The target was RelE from the actinobacterium *Embleya*, the toxin half of a toxin–antitoxin pair; RelE toxins stop protein synthesis by cutting messenger RNA at the ribosome.

Target sequence: MSYLVVYDAPAARQKAGLPQPAVAALNDLESALERDPWSVGGRMHSGLKTMREVAFGAFGFITFVIEDNRVRVSVMNVVWTG

The binding site combined a loop (Met44 to Thr50), neighboring strands carrying Met51, Glu53, Phe61, Thr63, Val65, Glu67, Met76 and Asn77, and an edge formed by Asp8, Pro10 and Arg13. It therefore offered greasy patches, exposed backbone and charges of both signs.

The binder was a 63-residue helical miniprotein. Its helix 2 lay along the Met44–Ser46 loop and Glu53, while its helix 3 crossed Pro10, Met76, Met51 and Val65. All structures and binding changes here were computed by a model judging predicted interfaces; none was measured.

Starting binder: MTHEELFEEARKKLTPDEMKDFESQLEKVIRAAGKKKAEDLSLEQFSEFVTINIRAVEIAREQ

Backbone model:
Amino acid sequence: MSYLVVYDAPAARQKAGLPQPAVAALNDLESALERDPWSVGGRMHSGLKTMREVAFGAFGFITFVIEDNRVRVSVMNVVWTG
Amino acid sequence: MTHEELFEEARKKLTPDEMKDFESQLEKVIRAAGKKKAEDLSLEQFSEFVTINIRAVEIAREQ
């Protein structure tokens, strides 16, 4: 069983603006999220169990929420600082 | 709404710990935009950031 990775509309726009090295790194991250999002990244300061942050590539970060009842990962924010 | 009013909306809806995460994410967004402070983001960009982060927390609370 694998998770469906979806992008909230603003995150999808952020992804569309990424340079190629960032896109490649994000594609690898998406595959990891599909297989087991609970093994990806870590909890944020608030300690909410399902809201997680992970770095990708040299300058990237995403924030995502795991929705086990829907077998879904929602990417809420995609940031590339480089 | 102004940047300050939008920021205070987030403060009303988020716990202090959730607000720390909000501020940390906001700093990354400011840096990604090539700006120095939140007020330098357009109101549209800032409002969108506030909306997404509140929605993400609300979804996470329901899990």

Each step below was compared with the template, meaning the best design up to that point.

## Step 1: D21Q + E48M + R55Y

Together, D21Q, E48M and R55Y were predicted to be very harmful, so the template stayed as it was. On helix 2, Gln21 kept hydrogen bonds to the Ser46 region but lost Asp21's contact with His45. On helix 3, Glu48 had paired with target Arg13 and Arg55 with target Asp8; Met48 kept only Pro10, and Tyr55 made slight contact with Asp8. Losing two salt bridges probably contributed, since neither new side chain carries a charge.

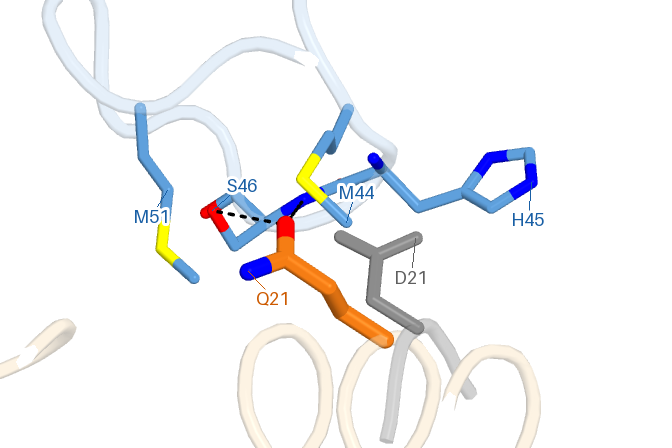
D21Q near target Met44, His45, Ser46 and Met51, with the old side chain gray, the new one orange and the target's residues blue. Here and below, any dashes link polar atoms that lie close in one sampled model; the description keeps to bonds found in a majority of the models.

## Step 2: E18Q + R55Q + I59V

Predicted affinity was far lower with E18Q, R55Q and I59V, and the template was kept. Glu18 had touched Ser46 and Leu48, Arg55 had paired with Asp8, and Ile59 had covered Val65 and Glu67. The new side chains could not be placed reliably, so their contacts are unknown. One likely factor was charge: glutamine is neutral and cannot replace arginine's salt bridge to Asp8.

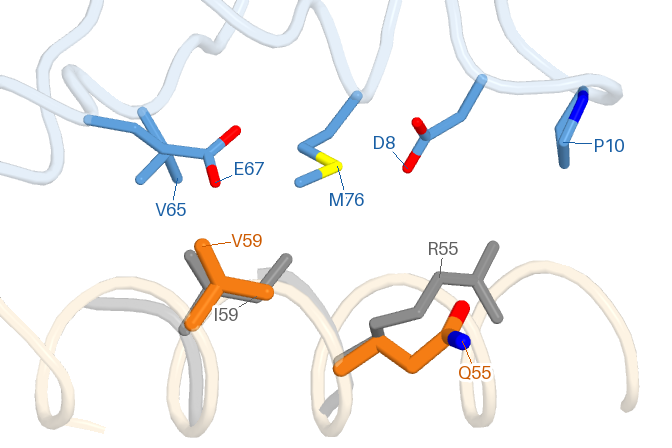
I59V and R55Q near target Asp8, Pro10, Val65, Glu67 and Met76.

## Step 3: R55K + Q63N

R55K and Q63N were predicted to be helpful as a pair, and both entered the template. Lys55 kept the salt bridge to Asp8 and the contact with Met76. At the binder's C-terminal end, Asn63 still touched Thr50 and Glu67, as Gln63 had. The positive charge at 55 was preserved, which fits Asp8, but the unchanged contacts do not explain the gain.

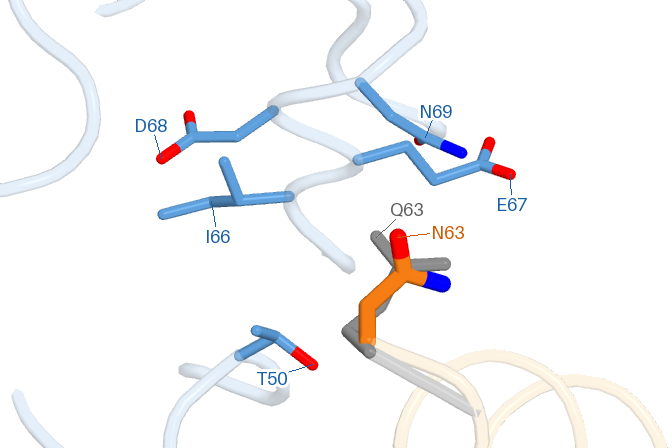
Q63N near target Thr50, Ile66, Glu67, Asp68 and Asn69.

## Step 4: D17E + R31I + A56V

With D17E, R31I and A56V, predicted affinity was much lower, and none was carried forward. Glu17 still touched His45 and Ser46 but lost Asp17's hydrogen bond to His45. Ile31 rested on Thr81 as Arg31 had. In the middle of helix 3, Val56 added Val65 to Ala56's contacts with Met51 and Met76, while neighboring Val57 lost Leu48. The extra bulk at 56 may have disturbed a close fit.

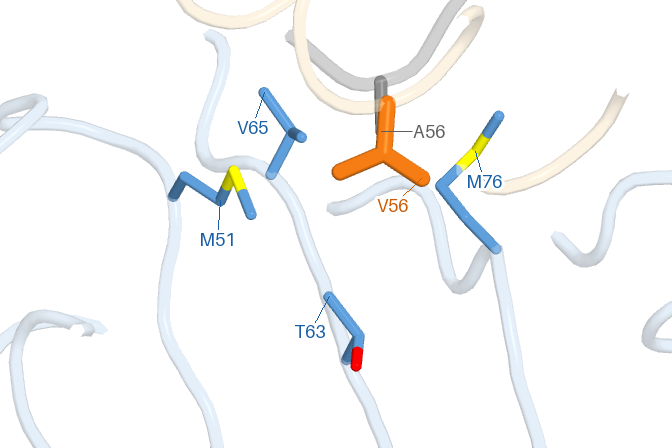
A56V near target Met51, Thr63, Val65 and Met76.

## Step 5: Q25E + E48D

The pair Q25E and E48D was predicted to be harmless, with no clear change, so the template stood. Glu25 kept Met44 and a hydrogen bond to Thr63, but now sat close to target Glu53, a like charge, where Gln25 had hydrogen-bonded. Asp48 retained both Pro10 and the salt bridge to Arg13. Keeping the acid at 48 probably helped limit any loss.

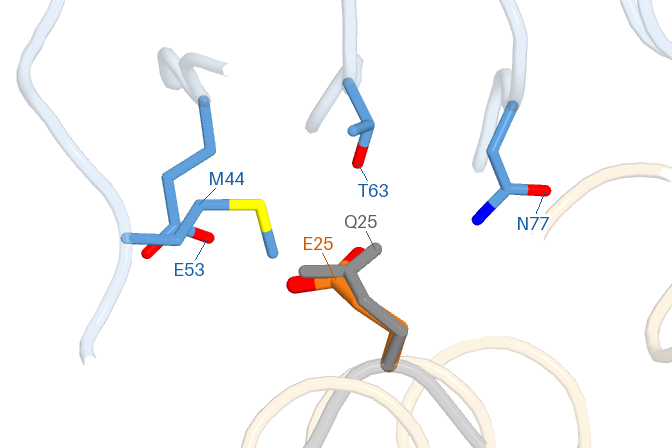
Q25E near target Met44, Glu53, Thr63 and Asn77.

## Step 6: Q25E + I59L

Q25E returned, this time with I59L, and predicted affinity was higher; both replacements joined the template. Glu25 held Met44 but gave up the hydrogen bonds to Glu53 and Thr63. Leu59 covered Val65 and Glu67 just as Ile59 had. Since Q25E had made no clear difference beside E48D, I59L may have supplied the gain, though the contacts do not show how.

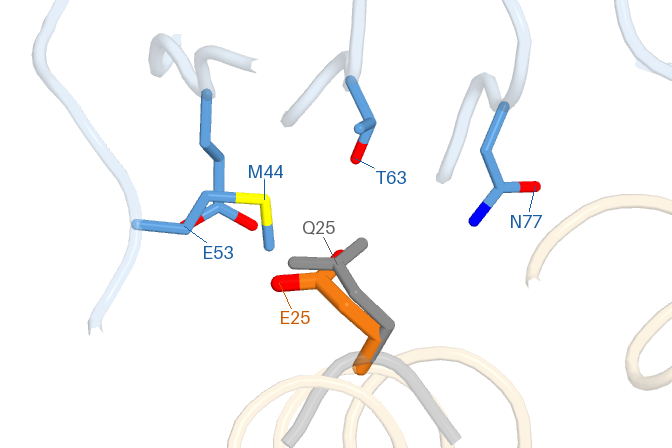
Q25E near target Met44, Glu53, Thr63 and Asn77.

## Step 7: D17L + R31I + F49H

D17L, R31I and F49H were predicted to be helpful together, and all three were carried forward. Leu17 made only light contact with His45 and Ser46, where Asp17 had rested on Ser46. Ile31 kept Thr81. Phe49 had grazed Asn77, and His49 had no lasting contact. Nearby, Ile52 moved from Met76 to Asn77, and Lys55 gained contact with Asp8. These small shifts do not clearly explain the improvement.

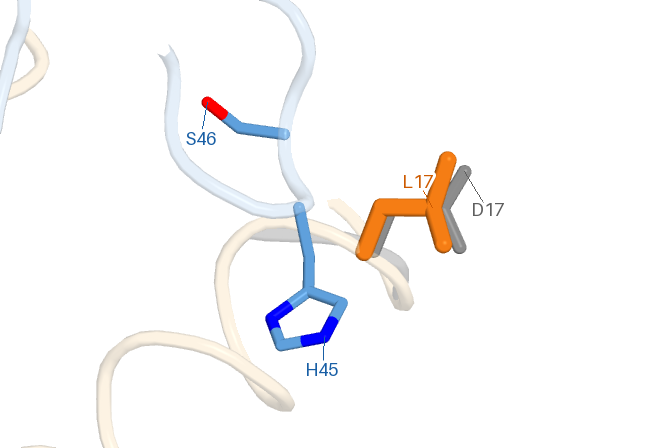
D17L near target His45 and Ser46.

## Step 8: E18D + E25M + E48A

Predicted affinity was lower with E18D, E25M and E48A, leaving the template unchanged. Asp18 reached Ser46 and Leu48 only weakly. Met25 gave up Met44 and lay against Glu53, while Ala48 lost both Pro10 and the salt bridge to Arg13. Alanine is short and uncharged, so the empty place beside Arg13 probably counted against the set.

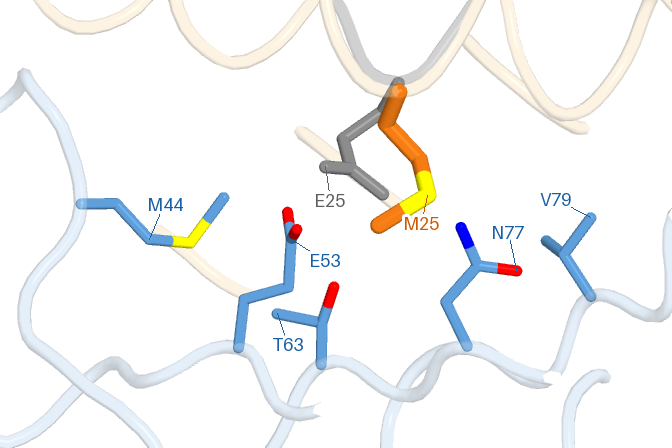
E25M near target Met44, Glu53, Thr63, Asn77 and Val79.

## Step 9: L59F + N63D

L59F with N63D was predicted to be very harmful, and the template was retained. Phe59 held Val65 but exchanged Glu67 for Met76. Asp63 kept Thr50 and lost Glu67, and Ala60 lost its backbone hydrogen bond to Thr50 as well as its contact with Val65. A larger ring at 59 and a negative charge near Glu67 may both have been unfavorable; the pair does not separate them.

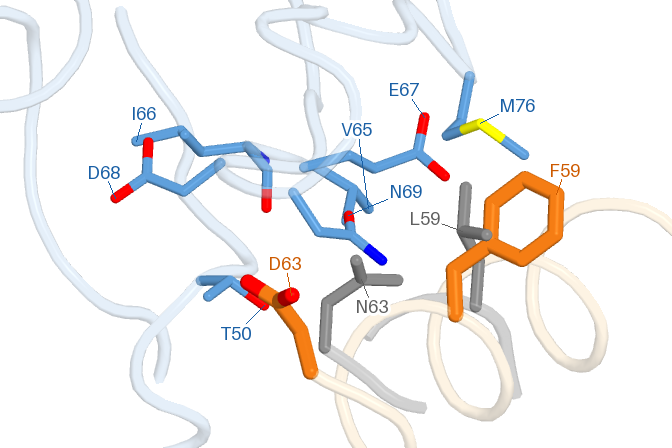
L59F and N63D near target Thr50, Val65, Ile66, Glu67, Asp68, Asn69 and Met76.

## Step 10: E25D + K55H

For E25D and K55H, predicted affinity was lower, so the template remained. Asp25 stayed near the like-charged Glu53 but no longer reached Met44, as expected of a shorter side chain. His55 made a hydrogen bond to Asp8 and still touched Met76, but the salt bridge was gone. Losing lysine's dependable positive charge probably weakened that edge.

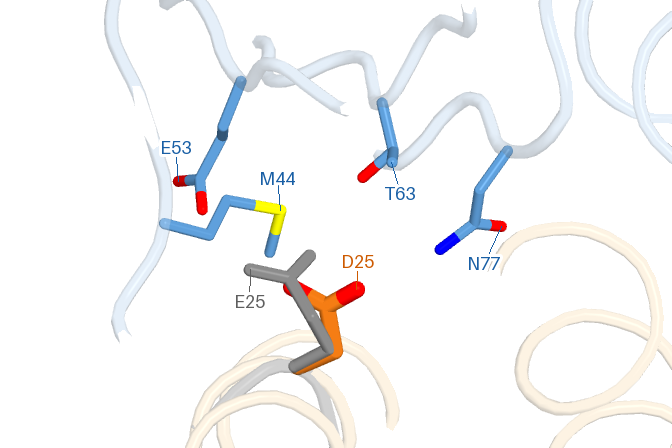
E25D near target Met44, Glu53, Thr63 and Asn77.

## Step 11: A32D + N63D

A32D and N63D together were predicted to be harmful, and neither was kept. Ala32 had lightly touched Val79, Trp80 and Thr81; Asp32 gained firmer contact with Val79 and Trp80, plus a hydrogen bond to Trp80's backbone. Asp63 again lost Glu67, and Ala60 again lost its backbone bond to Thr50. Repulsion between Asp63 and Glu67 may have outweighed the gains at 32.

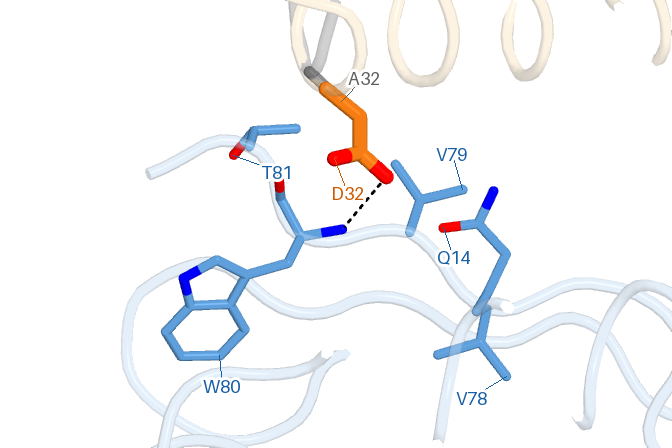
A32D near target Gln14, Val78, Val79, Trp80 and Thr81.

## Step 12: F7R + E25Q + L59I

The set F7R, E25Q and L59I was predicted to be harmless, with little net change, and the template was kept. Neither Phe7 nor Arg7 had a lasting target contact. Gln25 held Met44 and replaced the like-charge approach to Glu53 with a hydrogen bond. Ile59 added Met76 to Val65 and Glu67, while Ala60 lost Val65. Gains and losses may simply have balanced.

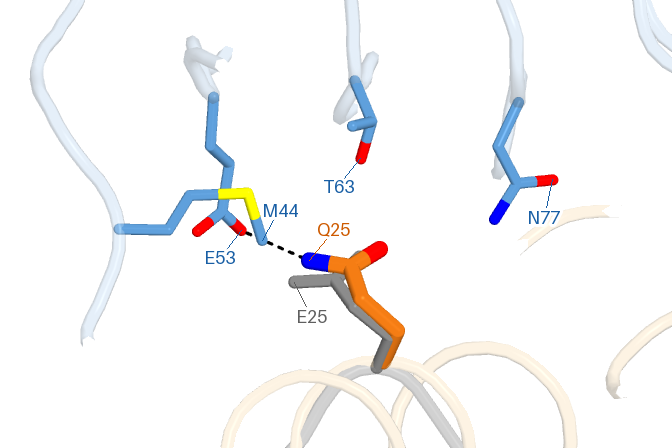
E25Q near target Met44, Glu53, Thr63 and Asn77.

## Step 13: E25Q + K55R + L59I

E25Q, K55R and L59I gave a lower predicted affinity, and the template did not change. Gln25 bonded to Glu53 and Thr63, and Ile59 again added Met76. Arg55 kept lysine's salt bridge to Asp8 and its contact with Met76. Because Gln25 and Ile59 had been tolerated alongside F7R, K55R is the likelier cause, but its unchanged contacts offer no explanation.

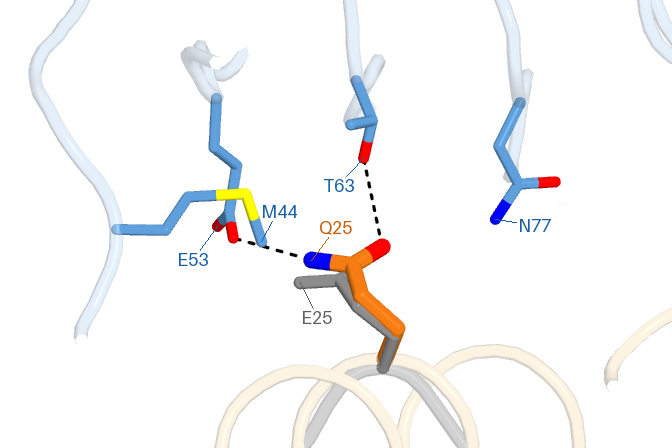
E25Q near target Met44, Glu53, Thr63 and Asn77.

## Step 14: R11K + N53M

R11K and N53M were predicted to be helpful, and both joined the template. Neither position, on helix 1 and helix 3 respectively, had a lasting target contact before or after. Lys55 and Ala56 even lost some contact, with Asp8 and Met51. Any benefit was presumably indirect, and the contacts do not reveal its source.

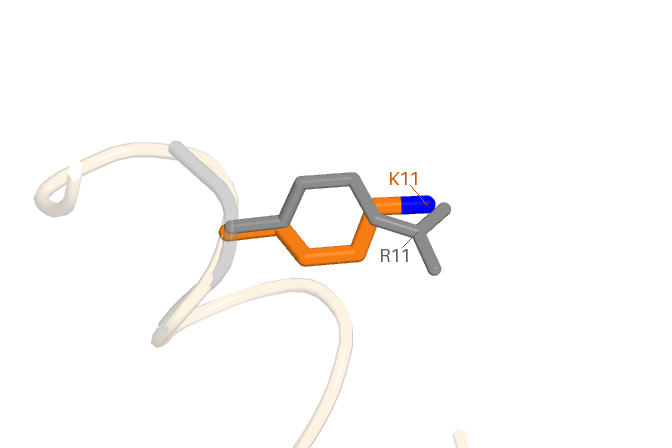
R11K, with no target residue close enough to be drawn.

## Step 15: A56L + N63I

With A56L and N63I, predicted affinity was lower, so the template stood. Leu56 reached Met51 as well as Met76, and Ile63 added Thr50 to Glu67. Around them, however, Glu18 lost Ser46, Val57 lost Leu48 and Ala60 lost its backbone bond to Thr50. Bulkier side chains probably gained surface at their neighbors' expense.

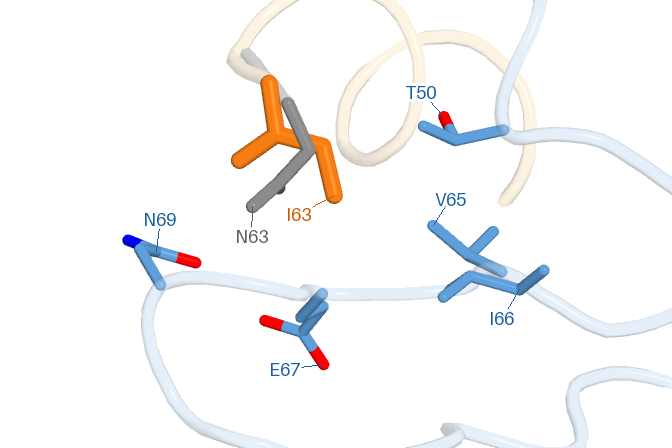
N63I near target Thr50, Val65, Ile66, Glu67 and Asn69.

## Step 16: E18L + A56R

E18L and A56R were predicted to be very harmful together, and the template was retained. Glu18 had touched Ser46 and Leu48, and Ala56 had sat against Met76. Neither new side chain could be placed reliably. A large, charged arginine was probably a poor match for the space beside greasy Met76.

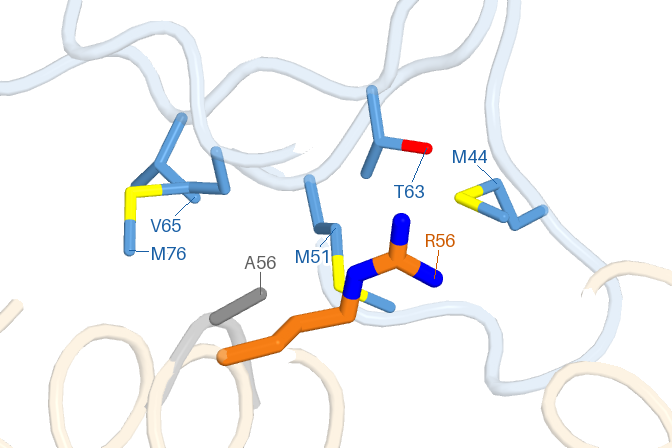
A56R, laid onto the earlier design's pose, near target Met44, Met51, Thr63, Val65 and Met76.

## Step 17: I52N + A60N

Predicted affinity was far lower with I52N and A60N, and neither was carried forward. Ile52 had rested on Pro10 and Asn77; Asn52 made only faint contacts with Asp8, Pro10 and Met76. Asn60 gained side-chain hydrogen bonds to Thr50 and the backbone of Lys49 and Thr50, but lost Met51 and Val65. Polar side chains probably suited these partly greasy spots poorly, despite the new bonds.

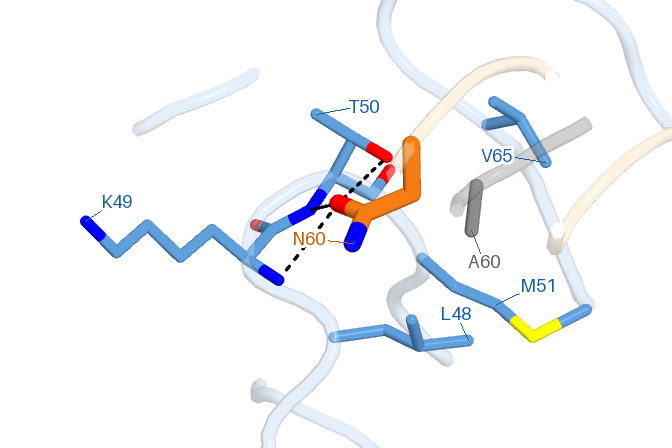
A60N near target Leu48, Lys49, Thr50, Met51 and Val65.

## The final design

The template left by step 14 was the overall best, with a predicted affinity far higher than the start's.

Final binder: MTHEELFEEAKKKLTPLEMKDFESELEKVIIAAGKKKAEDLSLEQFSEHVTIMIKAVELAREN

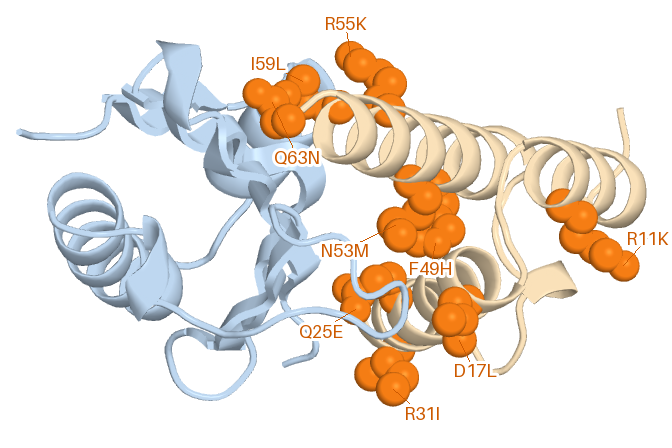
The whole final complex, with the target pale blue, the binder pale orange and the side chains that differ from the start as orange spheres.

## What this target wants from a binder

The predictions favored charges that answer the target's own. Position 55 wanted a positive side chain for Asp8, with lysine the best supported; tyrosine, glutamine and histidine all appeared in weaker sets. Position 48 wanted an acid for Arg13: aspartate was tolerated, while methionine and alanine came with losses.

Along helix 3, the predictions favored small alanine at 56, since valine, leucine and arginine all came in weaker combinations. Alanine at 60 and isoleucine at 52 also looked worth keeping, though their replacements were tested only together. Leucine suited 59 beside Val65, isoleucine was sometimes tolerated, and valine and phenylalanine appeared in much weaker sets. At 63, asparagine was favored over aspartate, which lost contact with Glu67 both times.

On helix 2, Glu18 and Asp21 served the Ser46 loop, and every set that replaced them fared worse, always with other changes present. Position 25 was more forgiving: glutamate and glutamine both worked, despite glutamate's closeness to Glu53. The main things to avoid were lost salt bridges, bulk at 56 and new contacts bought by disturbing neighbors. Some gains, notably R11K + N53M, remained unexplained.